Antibody Fv variants against Pseudomonas HslU

The target was the ATP-dependent hsl protease ATP-binding subunit HslU (ATP-binding protein LapA) from Pseudomonas.

Target sequence (residues cited without a prefix): MSKIASPVSQARDSYELVGRRIQRLIAAPGVQKVQVVTVARNDDESPEAWQQVLQEIEDTSGVRMERLESGAVRIGWREYCEA

Starting Fv (heavy chain H: and light chain L:, each numbered sequentially): VH: EVQLVESGGGLVQPGGSLRLSCEASEILFGFYGMNWVRQAPGKGLEWVSIINLFSLTEYADSVKGRFTISRDNSKNTMYLQMNSLRAEDTAVYYCARDYQAGAFDFWGQGTLVTVSS VL: QSVLTQPPSVSAAPGQKVTISCSGSSSNIGYGYMSWYQQLPGTAPKLLIYDNNERPSGIPDRFSGSKSGTSATLGITGLQTGDEADYYCGTYDYIDLYSVFGGGTKLTVL

The predicted pose of the binder on its target:
């Protein structure tokens, strides 16, 4: 995947990379049972894309996000939020 | 209880466009996403499209480039814009909530789209 | 051409049991959770089984699910005439992040 993309396409690809990674984490069988996950930005992920993804999570009803001292975030939903 | 109501179906000529809506009775748009699923007369279920909380979308190959899924959280509504319609798009279109990654716990009653001359 | 393969039909007498199979791949059935749906004539599908073997509230325990490798099975015991319906398996493709369905199985209670 060495194809060189335009700057706009690269920004969209960066956002989708982060978003898909987090979507896979929240969909994982074990995570679905506890309805909470802690996630940090990978070194190869755009800080701008990371912040955009976090903003989408913060804007979502029924989801709680806590920013941790390490820079990671804890994302909880449904029964986790109501406990 | 969650209720999903689709609307916007009807008769349209090939090459035409329709916009379907799926309105939820309460805030639904959650972590796993909302989906469109269609069923042609006498046929099985065919997944069409998903939109998740990151506004990431996926489409069945049969509709890519022609259909666009979107949502408006302020109206608790999801949409399917269908362009360049073909006869094979004739189906009942359901919206469905994904309870946890592939478990659709609430379905609407469907809206019929007929593509015919 | 459904991604998941189901027999097109099955039948059994009232009071008997039947199983409906669903075959897929490592990226869908092999990794994720299976769901099953019942569709009575003229109605929308209804979730019957999730998480391979869990029943939503209101689904009687004569409906059961299981998964092994890249195959899943819906079991129905104590068949009733009201069980005549189309049954679909479904799962999530964890790699590509979308849902897939089987082609459906028509159950006839004779």
């Amino acid at each position: 995947m060495s194809k060189i993309a335009s700057p706009v396409s690269q920004a969209r690809d960066s956002y989708e990379l982060v978003g898909r990674r987090i979507q896979r984490l929240i969909a994982a069988p074990g995570v679905q049972k506890v309805q909470v996950v802690t996630v940090a930005r990978n070194d190869d992920e755009s800080p701008e894309a990371w912040q955009q993804v976090l903003q989408e999570i913060e804007d979502t009803s029924g989801v709680r996000m806590e920013r941790l001292e390490s820079g990671a975030v804890r994302i909880g939903w449904r029964e986790y939020c109501e406990a | 209880e969650v209720q999903l109501v689709e609307s916007g179906g009807g008769l349209v000529q090939p090459g035409g466009s329709l916009r379907l809506s799926c309105e939820a009775s309460e805030i639904l748009f959650g972590f796993y996403g909302m989906n469109w699923v269609r069923q042609a007369p006498g046929k099985g279920l065919e997944w069409v499209s998903i939109i998740n909380l990151f506004s990431l979308t996926e489409y069945a190959d049969s509709v890519k480039g022609r259909f666009t899924i979107s949502r408006d959280n302020s109206k608790n509504t999801m949409y399917l814009q269908m362009n360049s319609l073909r006869a094979e798009d004739t189906a009942v279109y359901y919206c469905a909530r994904d309870y946890q990654a592939g478990a659709f716990d609430f379905w609407g009653q469907g809206t019929l789209v007929t593509v015919s001359s | 051409q459904s991604v998941l393969t189901q027999p097109p039909s099955v039948s059994a007498a009232p009071g008997q049991k039947v199983t409906i199979s669903c075959s897929g791949s490592s990226s869908n059935i092999g990794y994720g959770y299976m769901s099953w749906y019942q569709q009575l004539p003229g109605t929308a599908p209804k979730l019957l089984i999730y998480d391979n073997n869990e029943r939503p509230s209101g689904i009687p325990d004569r409906f059961s699910g299981s998964k092994s490798g890249t195959s899943a099975t819906l079991g129905i015991t104590g068949l009733q005439t009201g069980d005549e319906a189309d049954y679909y398996c479904g799962t999530y493709d964890y790699i590509d992040l979308y849902s897939v369905f089987g082609g459906g199985t028509k159950l006839t209670v004779l």

All structures and binding outcomes described here were computed, and none was measured.

Variant 1. H:Phe29Asn + H:Ala101Pro changed a CDR-H1 phenylalanine that grazed Thr60 and a CDR-H3 alanine in light contact with Ala27 and Gln32. The pair was predicted to be beneficial and became the working design. H:Asn29 lay against Ser61 in a target loop, and H:Pro101 sat more closely on Ala27 and Gln32, although L:Tyr33 lost its hydrogen bond to the Pro29 backbone. Asparagine may have suited the polar loop, or proline may have stiffened CDR-H3, but neither edit was tested alone.

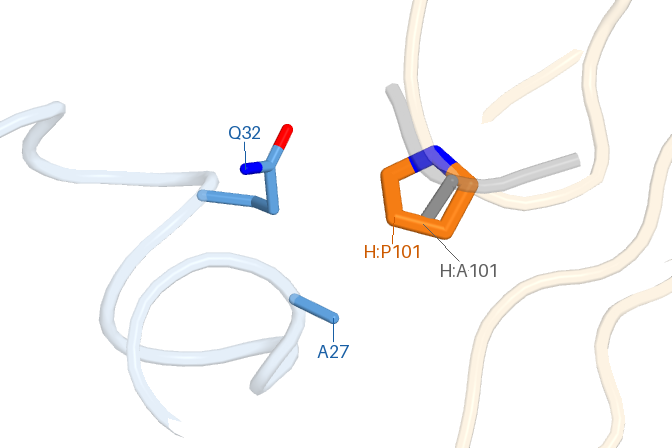
H:Ala101Pro beside Ala27 and Gln32, with the old side chain in gray, the new one in orange and target residues in blue. In every panel, a dashed line is a polar contact in that particular model; the description keeps to bonds found in a majority of the models.

Variant 2. H:Gln100Leu + L:Asn53Ser replaced a CDR-H3 glutamine that just reached Gln32 and a CDR-L2 asparagine with no lasting target contact. The variant scored below the working design and was dropped. H:Leu100 only skimmed Gln32 and Arg78, and L:Ser53 stayed off the target. A poorly buried hydrophobic group among polar neighbors was one possible cost.

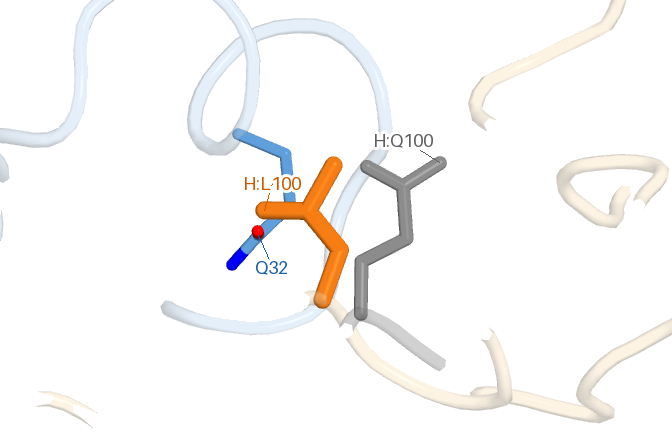
H:Gln100Leu beside Gln32.

Variant 3. H:Phe54Trp + H:Leu56Ser altered CDR-H2, where the phenylalanine lay among the helical residues Tyr15, Gly19, Ile22, Val53, Glu56 and Ile57, and the leucine covered Glu16, Gly19 and Arg20. The pair ranked worse and was not kept. H:Trp54 reached Gln23 and Ile26 but gave up Tyr15, Val53 and Glu56, while H:Ser56 lost touch with the target. The larger ring may have fitted poorly between the helices, or serine may have been too small to cover the helix face.

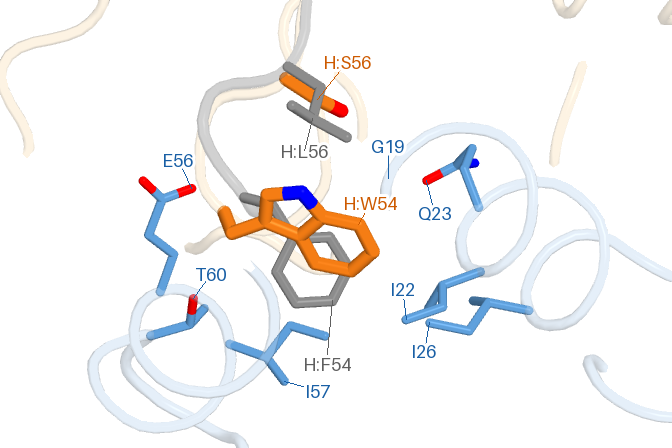
H:Phe54Trp + H:Leu56Ser with Gly19, Ile22, Gln23, Ile26 and Ile57, the old binder overlaid on the new pose.

Variant 4. H:Asn29Ser + H:Glu58Leu removed the asparagine resting on Ser61 and the CDR-H2 glutamate that formed a salt bridge with Arg20. The edits were predicted to destabilize the complex and were discarded. H:Leu58 lay along Arg20 and Gln23, H:Ser29 brushed Arg78, and the binder moved, taking H:Phe31 off Ile26, Val63 and Trp77. Leucine cannot balance the arginine's charge, which may have contributed.

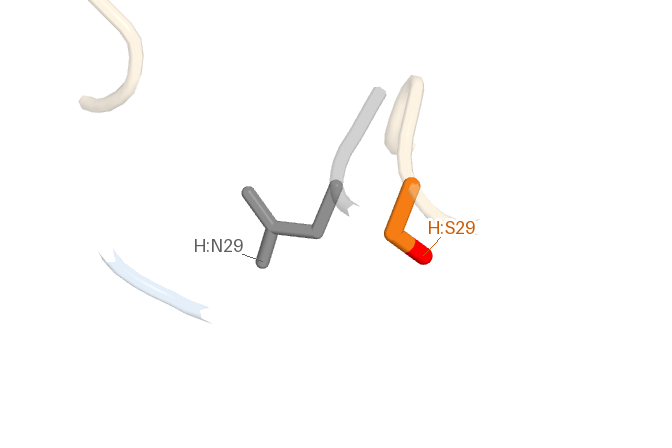
H:Asn29Ser with the old binder overlaid on the new pose and no target residue near enough to draw.

Variant 5. H:Ser55Arg + H:Tyr99His changed a CDR-H2 serine without a regular target partner and a CDR-H3 tyrosine that leaned on Arg78 and hydrogen-bonded to it through the backbone. The result was predicted to be neutral, so the working design stood. H:Arg55 formed a salt bridge with Glu56, while H:His99 kept only a faint contact with Arg78. The gain and loss may have canceled, or both may have mattered little.

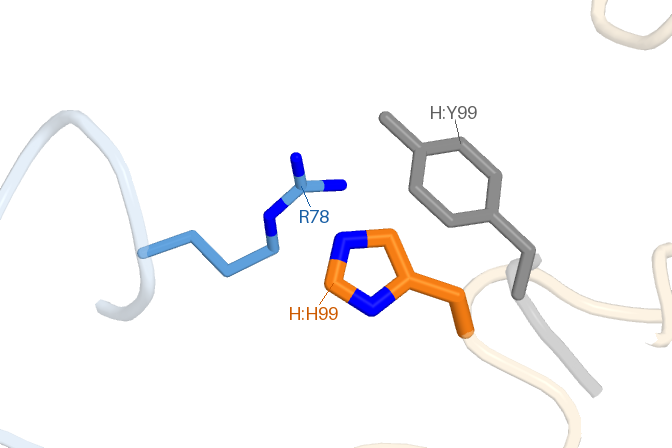
H:Tyr99His next to Arg78.

Variant 6. H:Tyr99Gly removed the side chain that lay against Arg78. By the model, this variant was less likely to bind, and it was set aside. Glycine preserved the backbone hydrogen bond but offered nothing else to Arg78. Having no side chain at all may have left CDR-H3 too flexible.

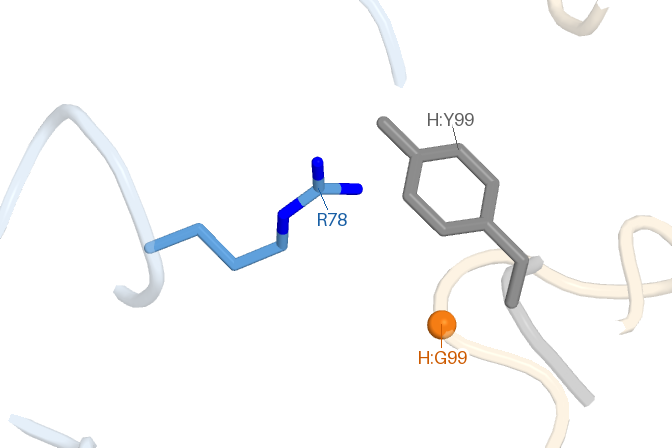
H:Tyr99Gly next to Arg78.

Variant 7. H:Tyr99Leu put an aliphatic side chain in place of the same ring on Arg78. It ranked about level with the working design and was not adopted. Like glycine, leucine retained only the backbone hydrogen bond, so target contacts did not explain the difference between them. A side chain here probably mattered more for loop shape than for covering Arg78.

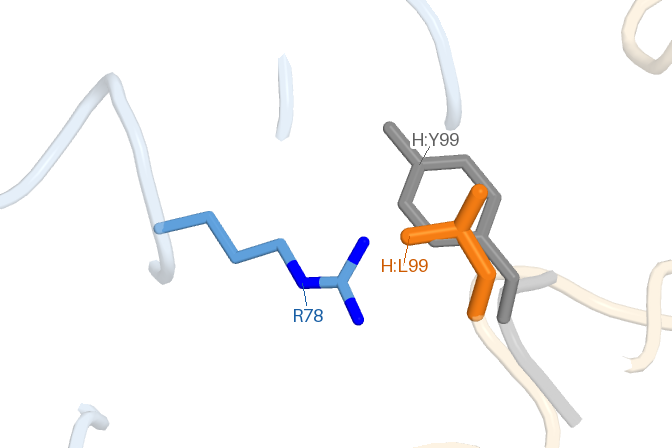
H:Tyr99Leu next to Arg78.

Variant 8. H:Tyr32Phe took the hydroxyl from a CDR-H1 residue that only grazed Arg78. The prediction was essentially unchanged, and tyrosine stayed. H:Phe32 settled against Ile26, Gln32 and Trp77, and L:Leu97 regained contact with Arg20. The hydroxyl appeared dispensable, though the added packing brought no evident advantage.

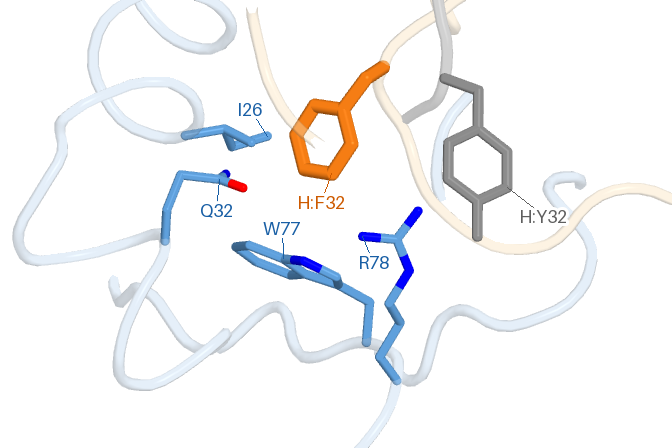
H:Tyr32Phe with Ile26, Gln32, Trp77 and Arg78.

Variant 9. H:Phe31Arg introduced a charge where a CDR-H1 ring sat on the hydrophobic patch of Ile26, Val63, Ile75 and Trp77. The edit was predicted to be neutral and was not carried forward. The binder repositioned, with H:Arg31 making a backbone hydrogen bond to Arg78 and a salt bridge to Glu82. H:Leu53 moved onto Trp77, and H:Phe54 left Tyr15, Gly19 and Ile22 for Ile26 and Val63. CDR-H2 seemed to compensate by covering the vacated patch.

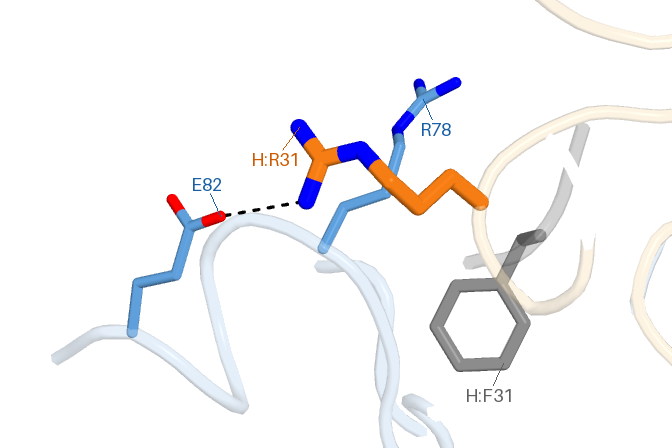
H:Phe31Arg with Arg78 and Glu82, the old binder overlaid on the new pose.

Variant 10. H:Leu56Ile + L:Tyr31Trp changed the leucine over Glu16, Gly19 and Arg20 and a CDR-L1 tyrosine at the edge of Pro29. The pair scored on a par with the working design, which was retained. Both new residues repeated the old contacts, while H:Leu53 reached Glu56 and L:Tyr33 recovered its bond to the Pro29 backbone. Conserving side-chain character probably explained the tolerance.

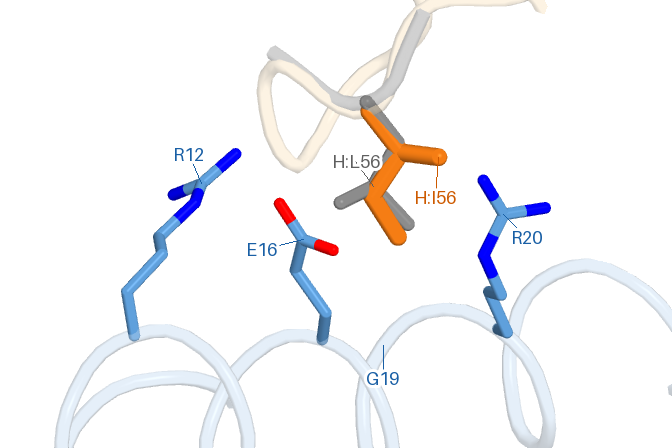
H:Leu56Ile with Arg12, Glu16, Gly19 and Arg20.

Variant 11. H:Asn29His + H:Pro101Asn replaced the asparagine on Ser61 and the proline on Ala27 and Gln32. The variant ranked neither better nor worse and was left behind. H:His29 hardly reached Ser61, but H:Asn101 and L:Tyr33 hydrogen-bonded to the Ala27 backbone. These bonds may have offset losses elsewhere, including the salt bridge from H:Glu58 to Arg20.

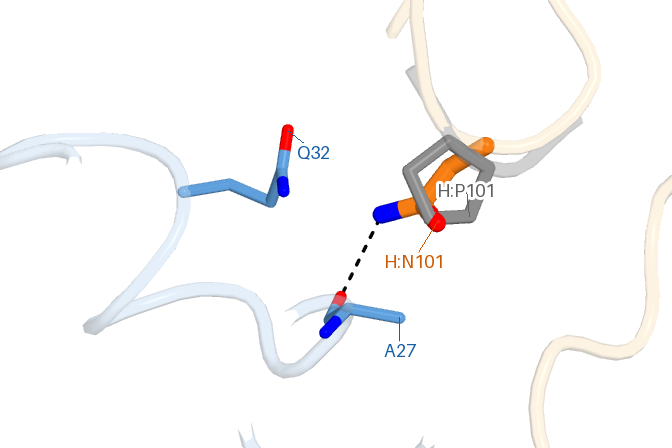
H:Pro101Asn beside Ala27 and Gln32.

Variant 12. H:Tyr99Phe + H:Pro101Ala removed the hydroxyl from the ring on Arg78 and restored alanine where proline met Ala27 and Gln32. The model made binding about equally likely, and neither edit was kept. H:Phe99 preserved the tyrosine's contacts, H:Ala101 held Ala27 but not Gln32, and H:Tyr32, H:Gln100 and L:Tyr33 gained hydrogen bonds to the target. Proline therefore seemed inessential, at least in this combination.

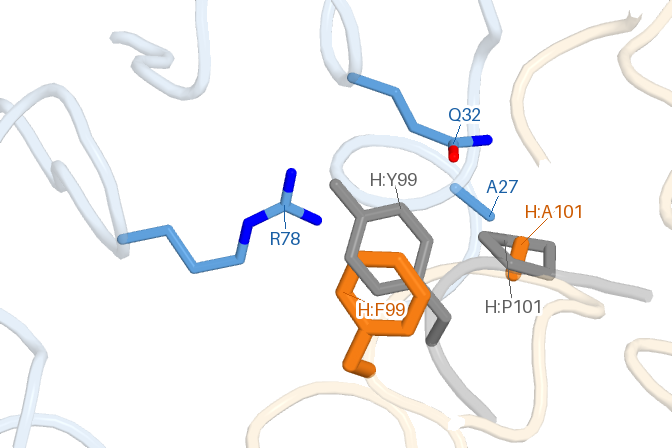
H:Tyr99Phe + H:Pro101Ala with Ala27, Gln32 and Arg78.

Variant 13. H:Phe31Ser + L:Leu97Tyr changed the ring on the Ile26 and Trp77 patch and a CDR-L3 leucine touching Arg24. The pair was predicted to be neutral, leaving the working design in place. In a rearranged complex, H:Ser31 made a backbone hydrogen bond to Arg78, and L:Tyr97 lay against Arg20 and Arg24, hydrogen-bonding to the latter. H:Leu53 and H:Phe54 again moved onto the patch, which may have made up for the missing ring.

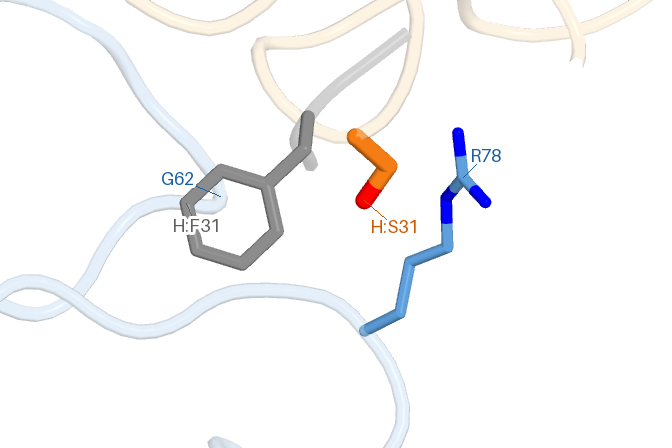
H:Phe31Ser with Gly62 and Arg78, the old binder overlaid on the new pose.

Variant 14. H:Leu56Glu + L:Leu97Gln put polar residues in place of the leucine on Glu16, Gly19 and Arg20 and the leucine on Arg24. The variant ranked far worse and was rejected. Both new side chains ended up at Gln23, with L:Gln97 hydrogen-bonding to it, and the displaced binder lost the hold of H:Phe31 on Ile26, Val63 and Trp77. A carboxylate was probably ill suited to lying over Gly19 near the acidic Glu16, although the light-chain edit may have shared the cost.

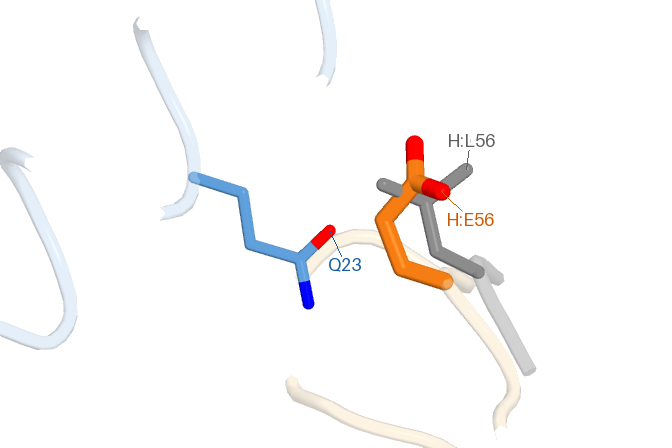
H:Leu56Glu with Gln23, the old binder overlaid on the new pose.

Variant 15. H:Phe31Tyr + L:Tyr33Lys added a hydroxyl to the ring on the hydrophobic patch and replaced a CDR-L1 tyrosine lying against Pro29 and Lys33. The edits were predicted to be deleterious and were not retained. The binder slid, leaving H:Tyr31 in marginal contact with Arg78 and L:Lys33 with Pro29. Similar movement had been tolerated in variants 9 and 13, so the penalty may have come from weaker replacement contacts or from putting lysine near the target's own Lys33.

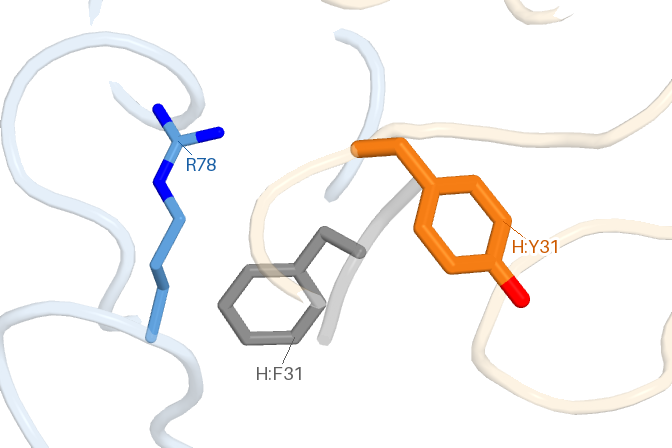
H:Phe31Tyr with Arg78, the old binder overlaid on the new pose.

Variant 16. H:Asn52His replaced a CDR-H2 asparagine that touched and hydrogen-bonded to Gln23. The variant scored above the working design and took its place. Histidine stayed against Gln23 without the hydrogen bond. Nearby, H:Phe54 gained a backbone hydrogen bond to Glu56, H:Leu56 reached Gln23 and L:Leu97 reached Arg20. The benefit belonged to this edit alone and probably arose from better seating of the surrounding residues.

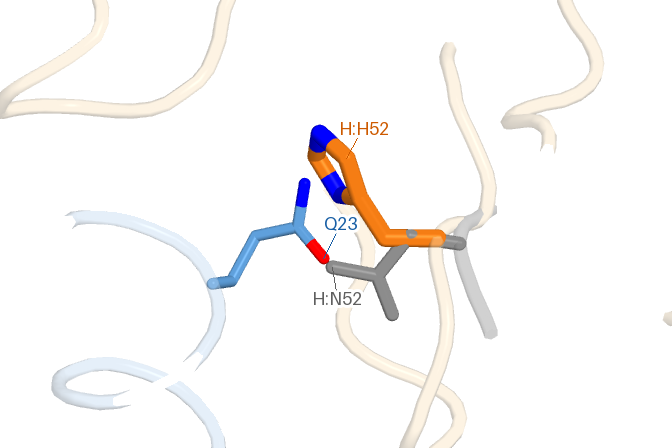
H:Asn52His beside Gln23.

Variant 17. H:Gln100Pro + L:Tyr31Asp changed the glutamine now resting on Gln32 and the tyrosine that brushed Pro29. The pair was predicted to stabilize the complex and was carried forward. Local contacts did not explain this, since H:Pro100 only grazed Gln32 and L:Asp31 had no consistent target partner. Elsewhere, H:Asn29 settled on Ser61 and Gly62, and H:Gly30 bonded to Ser61 backbone to backbone, while H:Tyr99 lost its bond to Arg78. Proline may have reshaped CDR-H3 and let CDR-H1 approach, but its effect was not isolated.

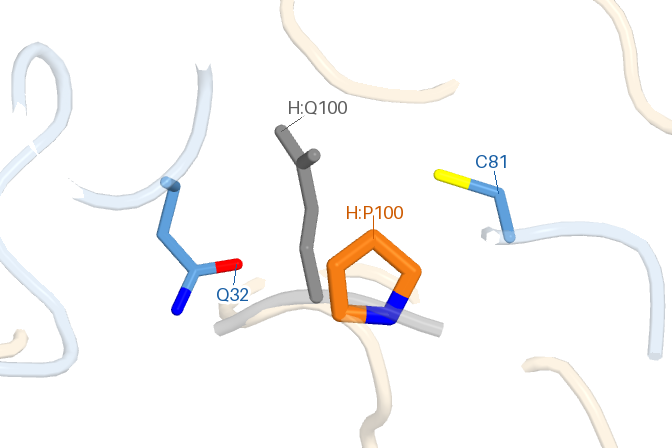
H:Gln100Pro with Gln32 and Cys81.

The best design was variant 17, which carried H:Phe29Asn + H:Asn52His + H:Gln100Pro + H:Ala101Pro + L:Tyr31Asp. It ranked far better than the starting Fv, and its interface was predicted with moderate confidence.

Final sequence: VH: EVQLVESGGGLVQPGGSLRLSCEASEILNGFYGMNWVRQAPGKGLEWVSIIHLFSLTEYADSVKGRFTISRDNSKNTMYLQMNSLRAEDTAVYYCARDYPPGAFDFWGQGTLVTVSS VL: QSVLTQPPSVSAAPGQKVTISCSGSSSNIGDGYMSWYQQLPGTAPKLLIYDNNERPSGIPDRFSGSKSGTSATLGITGLQTGDEADYYCGTYDYIDLYSVFGGGTKLTVL

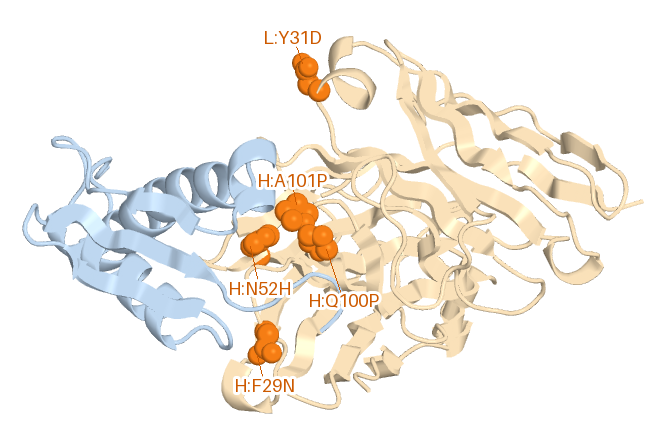
The final complex, with the target in pale blue, the binder in pale orange and side chains that differ from the start as orange spheres.

Overall, the predictions favored a hydrophobic center supplied by the heavy chain. H:Phe54 lay between the helices bearing Ile22 and Ile57, and H:Phe31 covered Ile26, Ile57, Val63, Ile75 and Trp77. Beside them, the model preferred histidine to asparagine at H:52, against Gln23, and accepted leucine or isoleucine at H:56. Acidic residues met the target's arginines, H:Glu58 at Arg20 and L:Asp96 at Arg24, although the latter was never varied. H:Pro101, L:Tyr33 and L:Tyr94 covered the stretch from Ala27 to Gln32, while the small, polar H:Asn29 and the H:Gly30 backbone engaged the Ser61 loop.

The predictions argued directly against glycine at H:99, where leucine was tolerated. The largest penalty came from making H:56 acidic and L:97 polar together. Tryptophan at H:54, serine at H:29 or H:56, leucine at H:58 or H:100, tyrosine at H:31 and lysine at L:33 were also suspect, though each was tested only with another edit. Every variant that replaced H:Phe31 moved the binder, and none ranked better. Added salt bridges and hydrogen bonds often brought no net gain, and the favored variants kept the hydrophobic center intact while adjusting the loop residues around it.